User: The surface this antibody Fv covers on a bacterial HIRAN domain-containing protein spans a helix, a bit of strand and a loop.

Target: MGGQRLRGRGSVVTLASPFEVPVVGVTFRGSSYPQNIFKVASHIATALRPVKANLVREPDNPADSKAIKVSVAEDHIGYLPKEIASQLSDEIDAGATWFAVVDRVIVSPENPEQPGMRLRVFRRDFE

Starting antibody: VH: QVQLVQSGAEVKKPGESVKVSCKASGYVNPYSSIHWVRQAPGQGLEWMGWIITGFGYIQYNEKFKGRVTITADKSTSTAYMELSSLRSEDTAVYYCARQYRRIPYWGQGTTVTVSS VL: DIQMTQSPSSLSASVGDRVTITCKASQNINNRLAWYQQKPGKAPKLLISSASSLQSGVPSRFSGSGSGTDFTLTISSLQPEDFATYFCQQLDEPPFTFGQGTKVEIK

The predicted pose of the binder on its target:
Amino acid sequence: MGGQRLRGRGSVVTLASPFEVPVVGVTFRGSSYPQNIFKVASHIATALRPVKANLVREPDNPADSKAIKVSVAEDHIGYLPKEIASQLSDEIDAGATWFAVVDRVIVSPENPEQPGMRLRVFRRDFE
Amino acid sequence: QVQLVQSGAEVKKPGESVKVSCKASGYVNPYSSIHWVRQAPGQGLEWMGWIITGFGYIQYNEKFKGRVTITADKSTSTAYMELSSLRSEDTAVYYCARQYRRIPYWGQGTTVTVSS
Amino acid sequence: DIQMTQSPSSLSASVGDRVTITCKASQNINNRLAWYQQKPGKAPKLLISSASSLQSGVPSRFSGSGSGTDFTLTISSLQPEDFATYFCQQLDEPPFTFGQGTKVEIK
Repeated sequence: MGGQRLRGRGSVVTLASPFEVPVVGVTFRGSSYPQNIFKVASHIATALRPVKANLVREPDNPADSKAIKVSVAEDHIGYLPKEIASQLSDEIDAGATWFAVVDRVIVSPENPEQPGMRLRVFRRDFE
Repeated sequence: QVQLVQSGAEVKKPGESVKVSCKASGYVNPYSSIHWVRQAPGQGLEWMGWIITGFGYIQYNEKFKGRVTITADKSTSTAYMELSSLRSEDTAVYYCARQYRRIPYWGQGTTVTVSS
Repeated sequence: DIQMTQSPSSLSASVGDRVTITCKASQNINNRLAWYQQKPGKAPKLLISSASSLQSGVPSRFSGSGSGTDFTLTISSLQPEDFATYFCQQLDEPPFTFGQGTKVEIK
């Protein structure tokens, strides 16, 4: 496979596929956090296939027009990190297809009220 | 204060199953968890799995893959650990331990003896 | 799985001695480590959480230090009630593994 440098000519390097990324902004879900994350963990435990995470563009987000919301089923979990979302939004707006699965839920036994989630993110080049 | 009371000693034959209970008295936080840890005679501690009881979040040690089942009943504040397809090397003291940030509360232990 | 290696496996000491027990993790676990004391026939007792935070009711002669992969439990002046087996446990990622234990015996 050719090097990623061919895609990254100039000062911007295209994100490799696949990559792992945390879901951020989870605490802004209020009382739905951490319940939504533990619900995802239950899905992972019983699923026969990877649990899909929906990457939803929010061009009308007043805080960040490049924001990408992360949902699992109908539950809003959080957002992609700002730097990643900025790059992916540009690629998606240019016609690229990106999808994600939940890689894992992270629970610290010493801080169980603040679970995290990591995604594995993929680019589909065509088809 | 929190106390954990486990079910009594068990003697089993190879191939059978055992289900150990762990009843928590006192305060229950939905984020608190029950860990299951065993200790074979003269050996160290072996983590088996845990459950965050308010959410039913469970993880297992892959070593016991398919043989261990952890459950909880919130109405009785009781957690359970079931180990199936018992072998002689499963002879151990089985502990439950309650964690909320720290793990200061341990059950008294349940001795399970597997002999032919 | 994260392996936890304790040293030494056993030691003999006298009352009043300074005792040091080490625990090494096979990967960075930050400060997510607990120390336990266990006496024969009893459940483990928590001494230290988060590598260095002393549990309420535990004598101040017990201290913990370290982060990342290398951790130390120190008993500054050994007392008769301190003869026991000591375990570390990592709480970073499951399985939440224990060290093999260090037996502290009277000399």

How should I read the trials?

Expert: All structures and binding changes here are model predictions, not observations. Each trial is compared with the parent sequence, the best so far. Antibody residues are labelled heavy or light and numbered sequentially along each chain; the others are the target's.

User: What happens with heavy Y31K, Y57F and Y100F plus light S49D?

Expert: This is expected to be a much weaker binder, with no reliable placement. Heavy Tyr31 lay against Pro34, Phe38, Pro112 and Glu113, and heavy Tyr100 hydrogen-bonded to Glu113. Losing that ring or that hydroxyl could hurt, but four mutations obscure the cause.

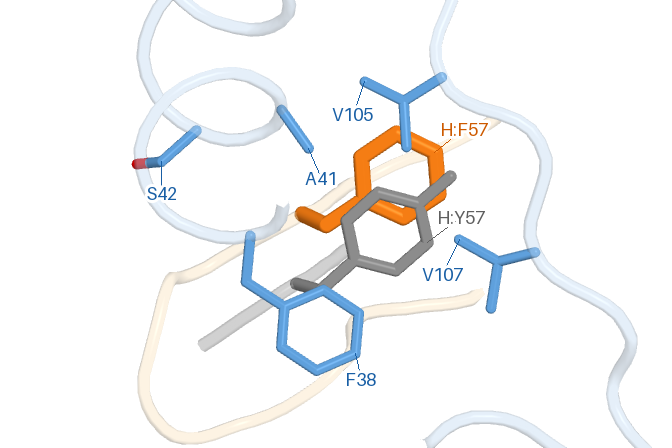
Heavy Y57F near Phe38, Ala41 and Val107, with old side chains gray, new ones orange and target residues blue. Here and below, any dashes link polar atoms that lie close in one sampled model; some don't hold up in repeat predictions, and the text doesn't count them.

User: And heavy W50L alone?

Expert: By the model, it is far less likely to bind. Heavy Trp50 in CDR-H2 covered Val107 and Pro109. Leucine is probably too small to span both, and the pose becomes uncertain.

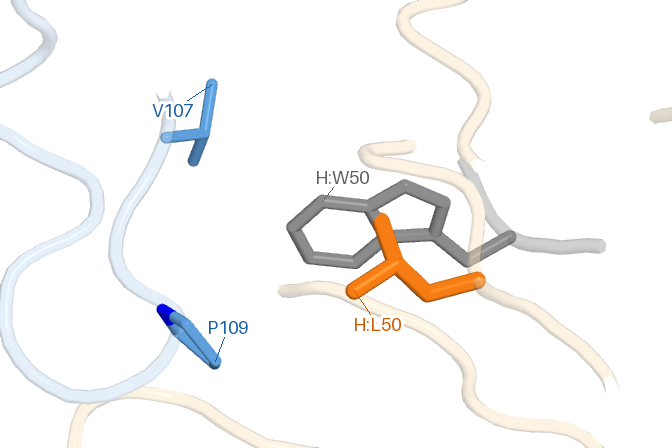
Heavy W50L with Val107 and Pro109.

User: What about heavy F55P and Y57P?

Expert: A much weaker binder is expected, without a dependable pose. Both original rings rested on Phe38. Prolines remove that aromatic surface and may distort CDR-H2.

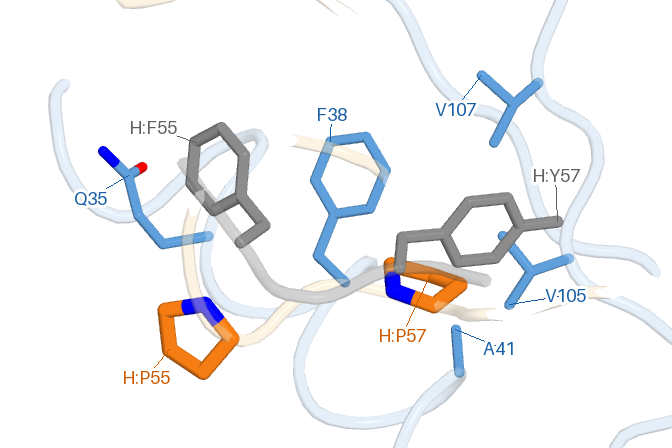
Heavy F55P and Y57P overlaid on the earlier pose, near Gln35, Phe38 and Val107.

User: Suppose we combine heavy F55W with light R32Q, S50T and L91F?

Expert: The model finds binding less likely and the placement unclear. Light Ser50 hydrogen-bonded to Glu110, while light Leu91 fitted against Pro109 and Glu110. Bulkier replacements might crowd this loop, though no mutation is isolated.

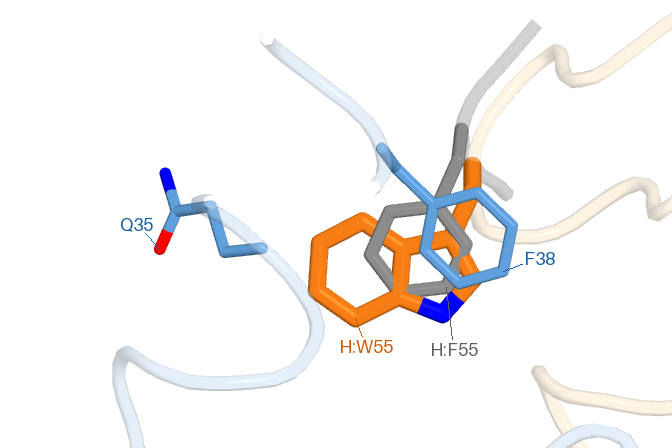
Heavy F55W with Gln35 and Phe38.

User: How does heavy Y57N fare with light R32Y, S50Y and F96Y?

Expert: It is expected to be a far weaker binder and lacks a convincing pose. Asparagine is small and polar where heavy Tyr57 covered nonpolar Phe38, Ala41 and Val107. The light-chain tyrosines, replacing residues near Pro109 and Glu110, may also interfere.

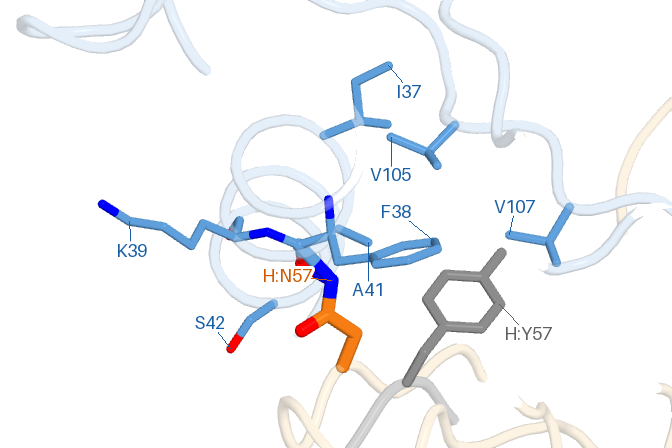
Heavy Y57N near Phe38, Ala41 and Val107.

User: And heavy F55H, Y57A, Y100I and R101Y?

Expert: Binding is much less likely, by the model, and no pose is trustworthy. The new side chains probably cover Phe38 poorly and forfeit both polar links to Glu113, including heavy Arg101's salt bridge.

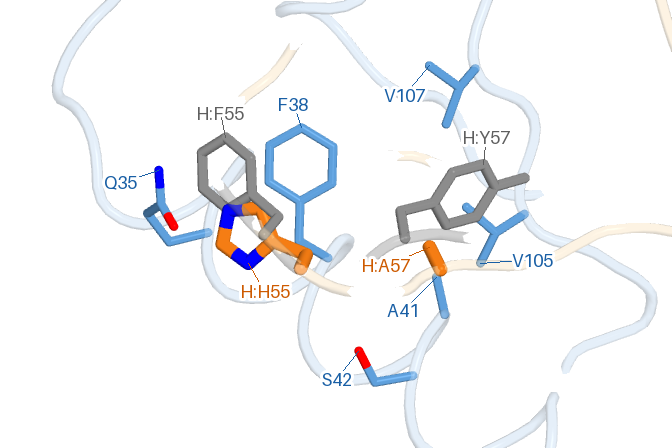
Heavy F55H and Y57A near Gln35, Phe38 and Val107.

User: What does heavy W50F do?

Expert: It too is expected to be a much weaker binder, with an unresolved pose. Aromaticity alone seems insufficient over Val107 and Pro109: the leucine and phenylalanine results both suggest that tryptophan's breadth matters.

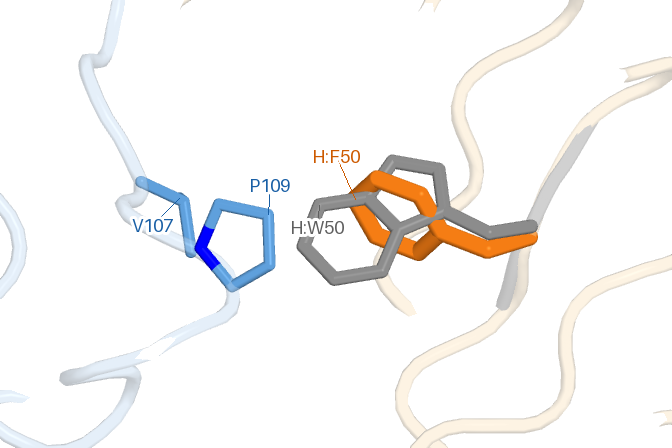
Heavy W50F overlaid on the earlier pose, with Val107 and Pro109.

User: What about heavy Y31T, Y57M and Q99R with light R32H?

Expert: The model makes this far less likely to bind and cannot place it securely. Two contacting rings go, as does heavy Gln99, which hydrogen-bonded to Pro109's backbone. Any of these could be responsible.

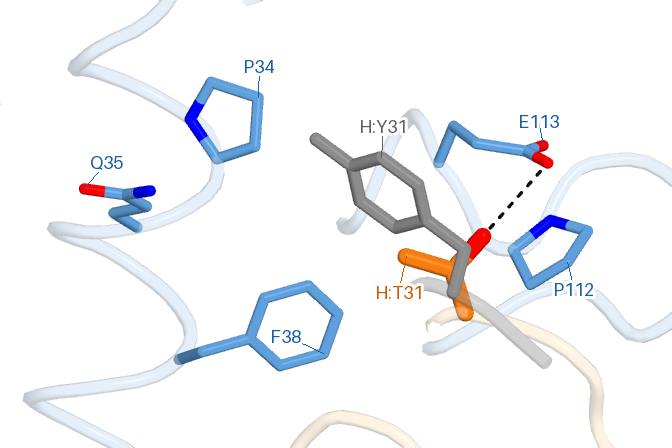
Heavy Y31T near Pro34, Phe38, Pro112 and Glu113.

User: How about heavy Y57F with light E93D?

Expert: This is expected to be a stronger binder and becomes the parent sequence. Heavy Phe57 keeps Phe38, Ala41 and Val107 and adds Val105, so dropping the hydroxyl may suit this nonpolar patch. Light position 93 makes no lasting contact either way, but could still contribute. The first trial's setback probably came from its other mutations.

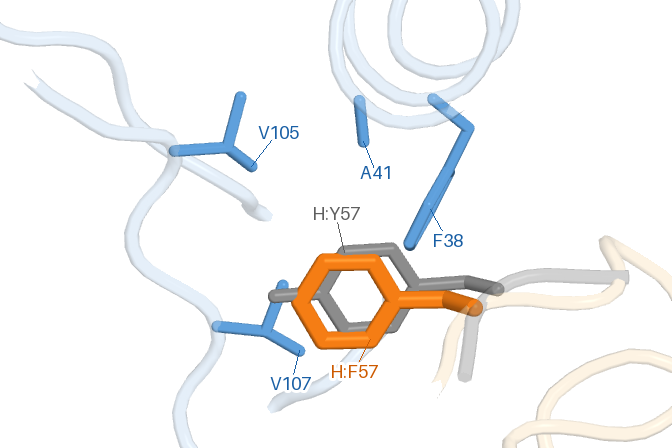
Heavy Y57F with Phe38, Ala41, Val105 and Val107.

User: And heavy P30K with light F96V?

Expert: By the model, it is less likely to bind. Heavy Lys30 only grazes Gln35, and the smaller light Val96 still meets Pro109. Light Leu91 gains a backbone hydrogen bond to Ser108, but heavy Phe57 leaves Val105 and heavy Gln99 stops packing against Pro109, suggesting a less snug fit.

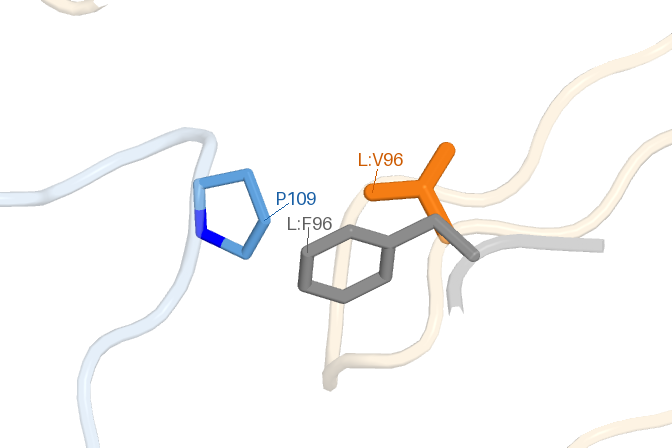
Light F96V with Pro109.

User: What does heavy I103T do?

Expert: A stronger binder is expected, and the parent sequence takes this mutation. Neither side chain at this CDR-H3 position steadily touches the target. Neighbouring heavy Arg102 now meets Glu110, so the effect may come through loop shape.

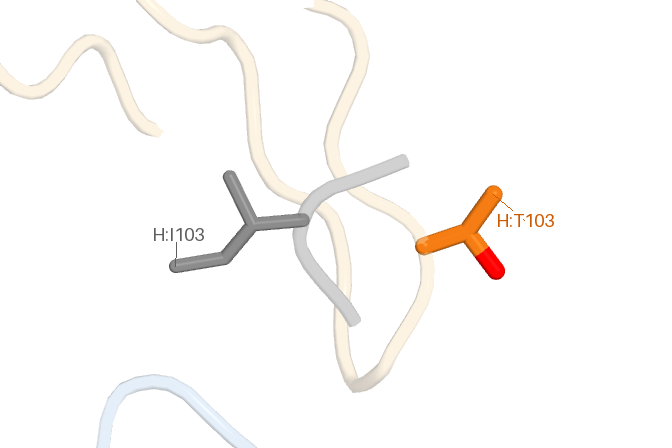
Heavy I103T with the old binder overlaid on the new pose and no target residue close enough to draw.

User: What about heavy R101G with light F96W?

Expert: It is much less likely to bind, by the model. Glycine gives up the salt bridge to Glu113, a plausible cause. Light Trp96 still touches Pro109, but light Ser50's hydrogen bond to Glu110 and heavy Phe57's Val105 contact disappear.

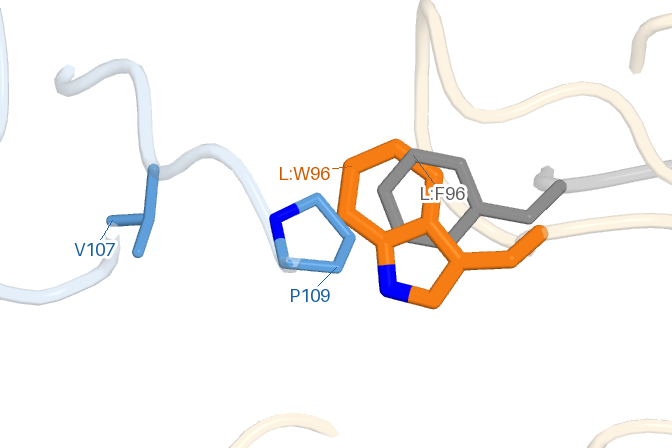
Light F96W with Val107 and Pro109.

User: And heavy F55L and R101H with light S50R and F96W?

Expert: This is expected to be a weaker binder. Heavy Leu55 keeps Phe38, and light Arg50 forms a salt bridge with Glu110. However, heavy His101 offers Glu113 only a hydrogen bond, and light Leu91 loses Pro109. Both losses of heavy Arg101 here and in the previous trial come with light F96W, so their effects remain entangled.

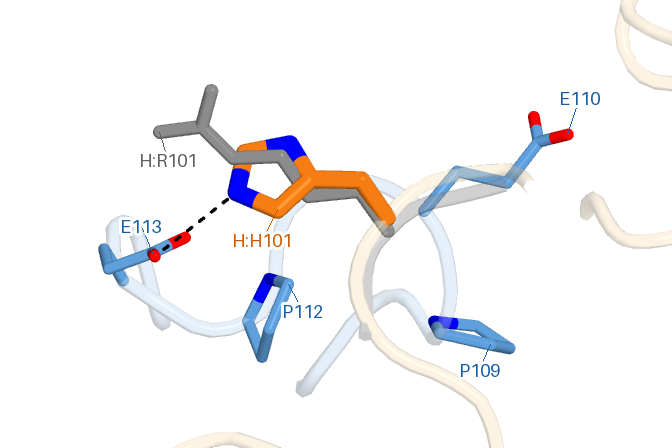
Heavy R101H near Glu110 and Glu113.

User: How does light L91H fare?

Expert: The model considers it less likely to bind. This CDR-L3 position touches Pro109 and Glu110 before and after, so the contacts don't explain the drop. Perhaps polar histidine suits the proline ring less well.

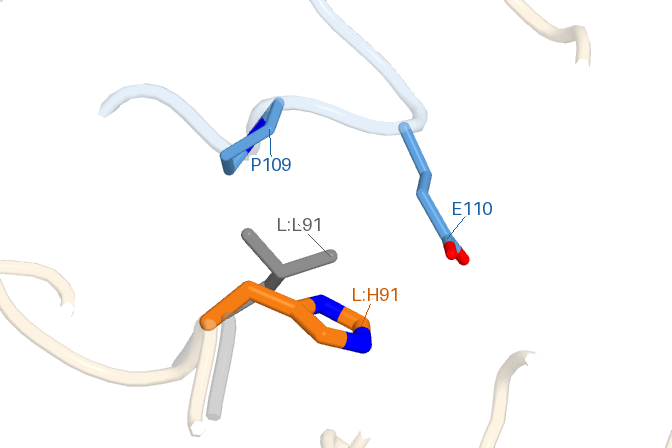
Light L91H with Pro109 and Glu110.

User: What about heavy V28T, P30I, G56N and P104Y?

Expert: Together they are expected to give a stronger binder, and all enter the parent sequence. None of these positions had steady contacts, and now only heavy Tyr104 brushes Glu110. Heavy Arg101 replaces heavy Arg102 against Glu110. Removing prolines may let the loops settle differently, but no single mutation can be credited.

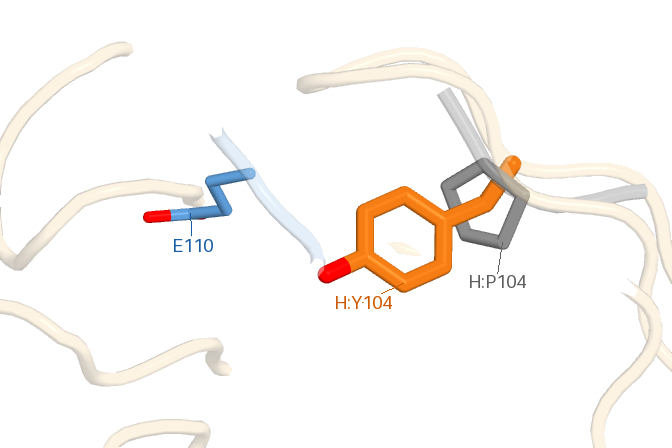
Heavy P104Y with Glu110.

User: And heavy W50H with light F96E?

Expert: This is expected to be a far weaker binder. Both positions lose Pro109, and the antibody adopts a different pose, with heavy His50 just skimming Ser42. Histidine is smaller than tryptophan, and glutamate probably suits this nonpolar, acid-flanked spot poorly.

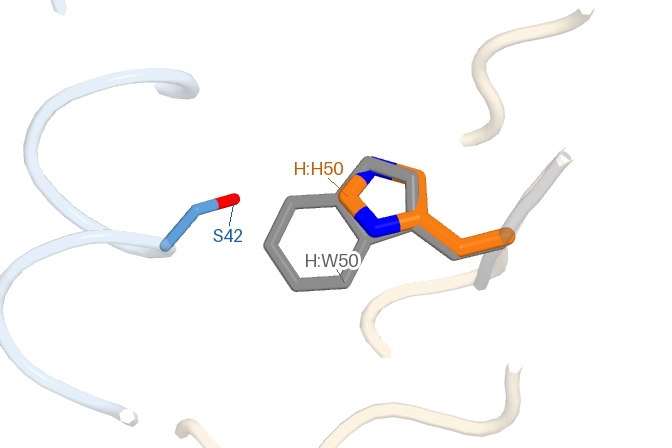
Heavy W50H near Ser42, with the old binder overlaid on the new pose.

User: Which design is best overall?

Expert: The one carrying heavy V28T, P30I, G56N, Y57F, I103T and P104Y with light E93D. It is expected to be a much stronger binder than the start, and its interface is confidently modelled.

Final sequence: VH: QVQLVQSGAEVKKPGESVKVSCKASGYTNIYSSIHWVRQAPGQGLEWMGWIITGFNFIQYNEKFKGRVTITADKSTSTAYMELSSLRSEDTAVYYCARQYRRTYYWGQGTTVTVSS VL: DIQMTQSPSSLSASVGDRVTITCKASQNINNRLAWYQQKPGKAPKLLISSASSLQSGVPSRFSGSGSGTDFTLTISSLQPEDFATYFCQQLDDPPFTFGQGTKVEIK

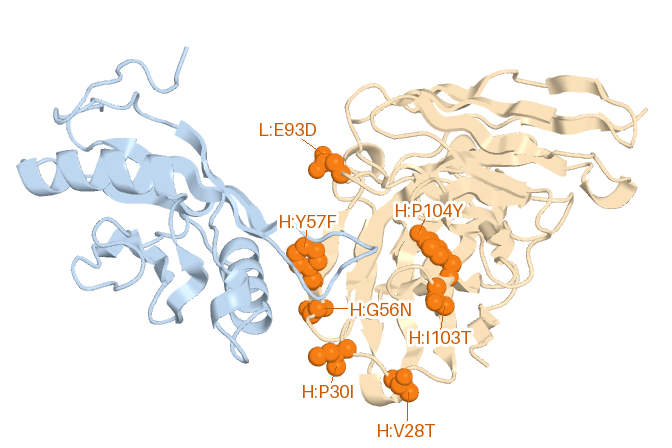
The whole final complex, with the target pale blue, the binder pale orange and side chains differing from the start as orange spheres.

User: So what does this target want?

Expert: The predictions favor nonpolar cover around Phe38 and Val107, from heavy Tyr31, Ile52, Phe55 and Phe57. Around Pro109, they favor broad heavy Trp50, nonpolar light Leu91 and Phe96, and heavy Gln99's hydrogen bond to the target backbone. The acidic residues want polar partners: heavy Tyr100 and Arg101 for Glu113, and light Ser50 for Glu110.

Loop positions outside the main contacts offer room for predicted gains. The clearest things to avoid are shrinking heavy Trp50 and putting histidine at light position 91. Combinations that strip rings from the Phe38 patch or remove Glu113's partners are also disfavored.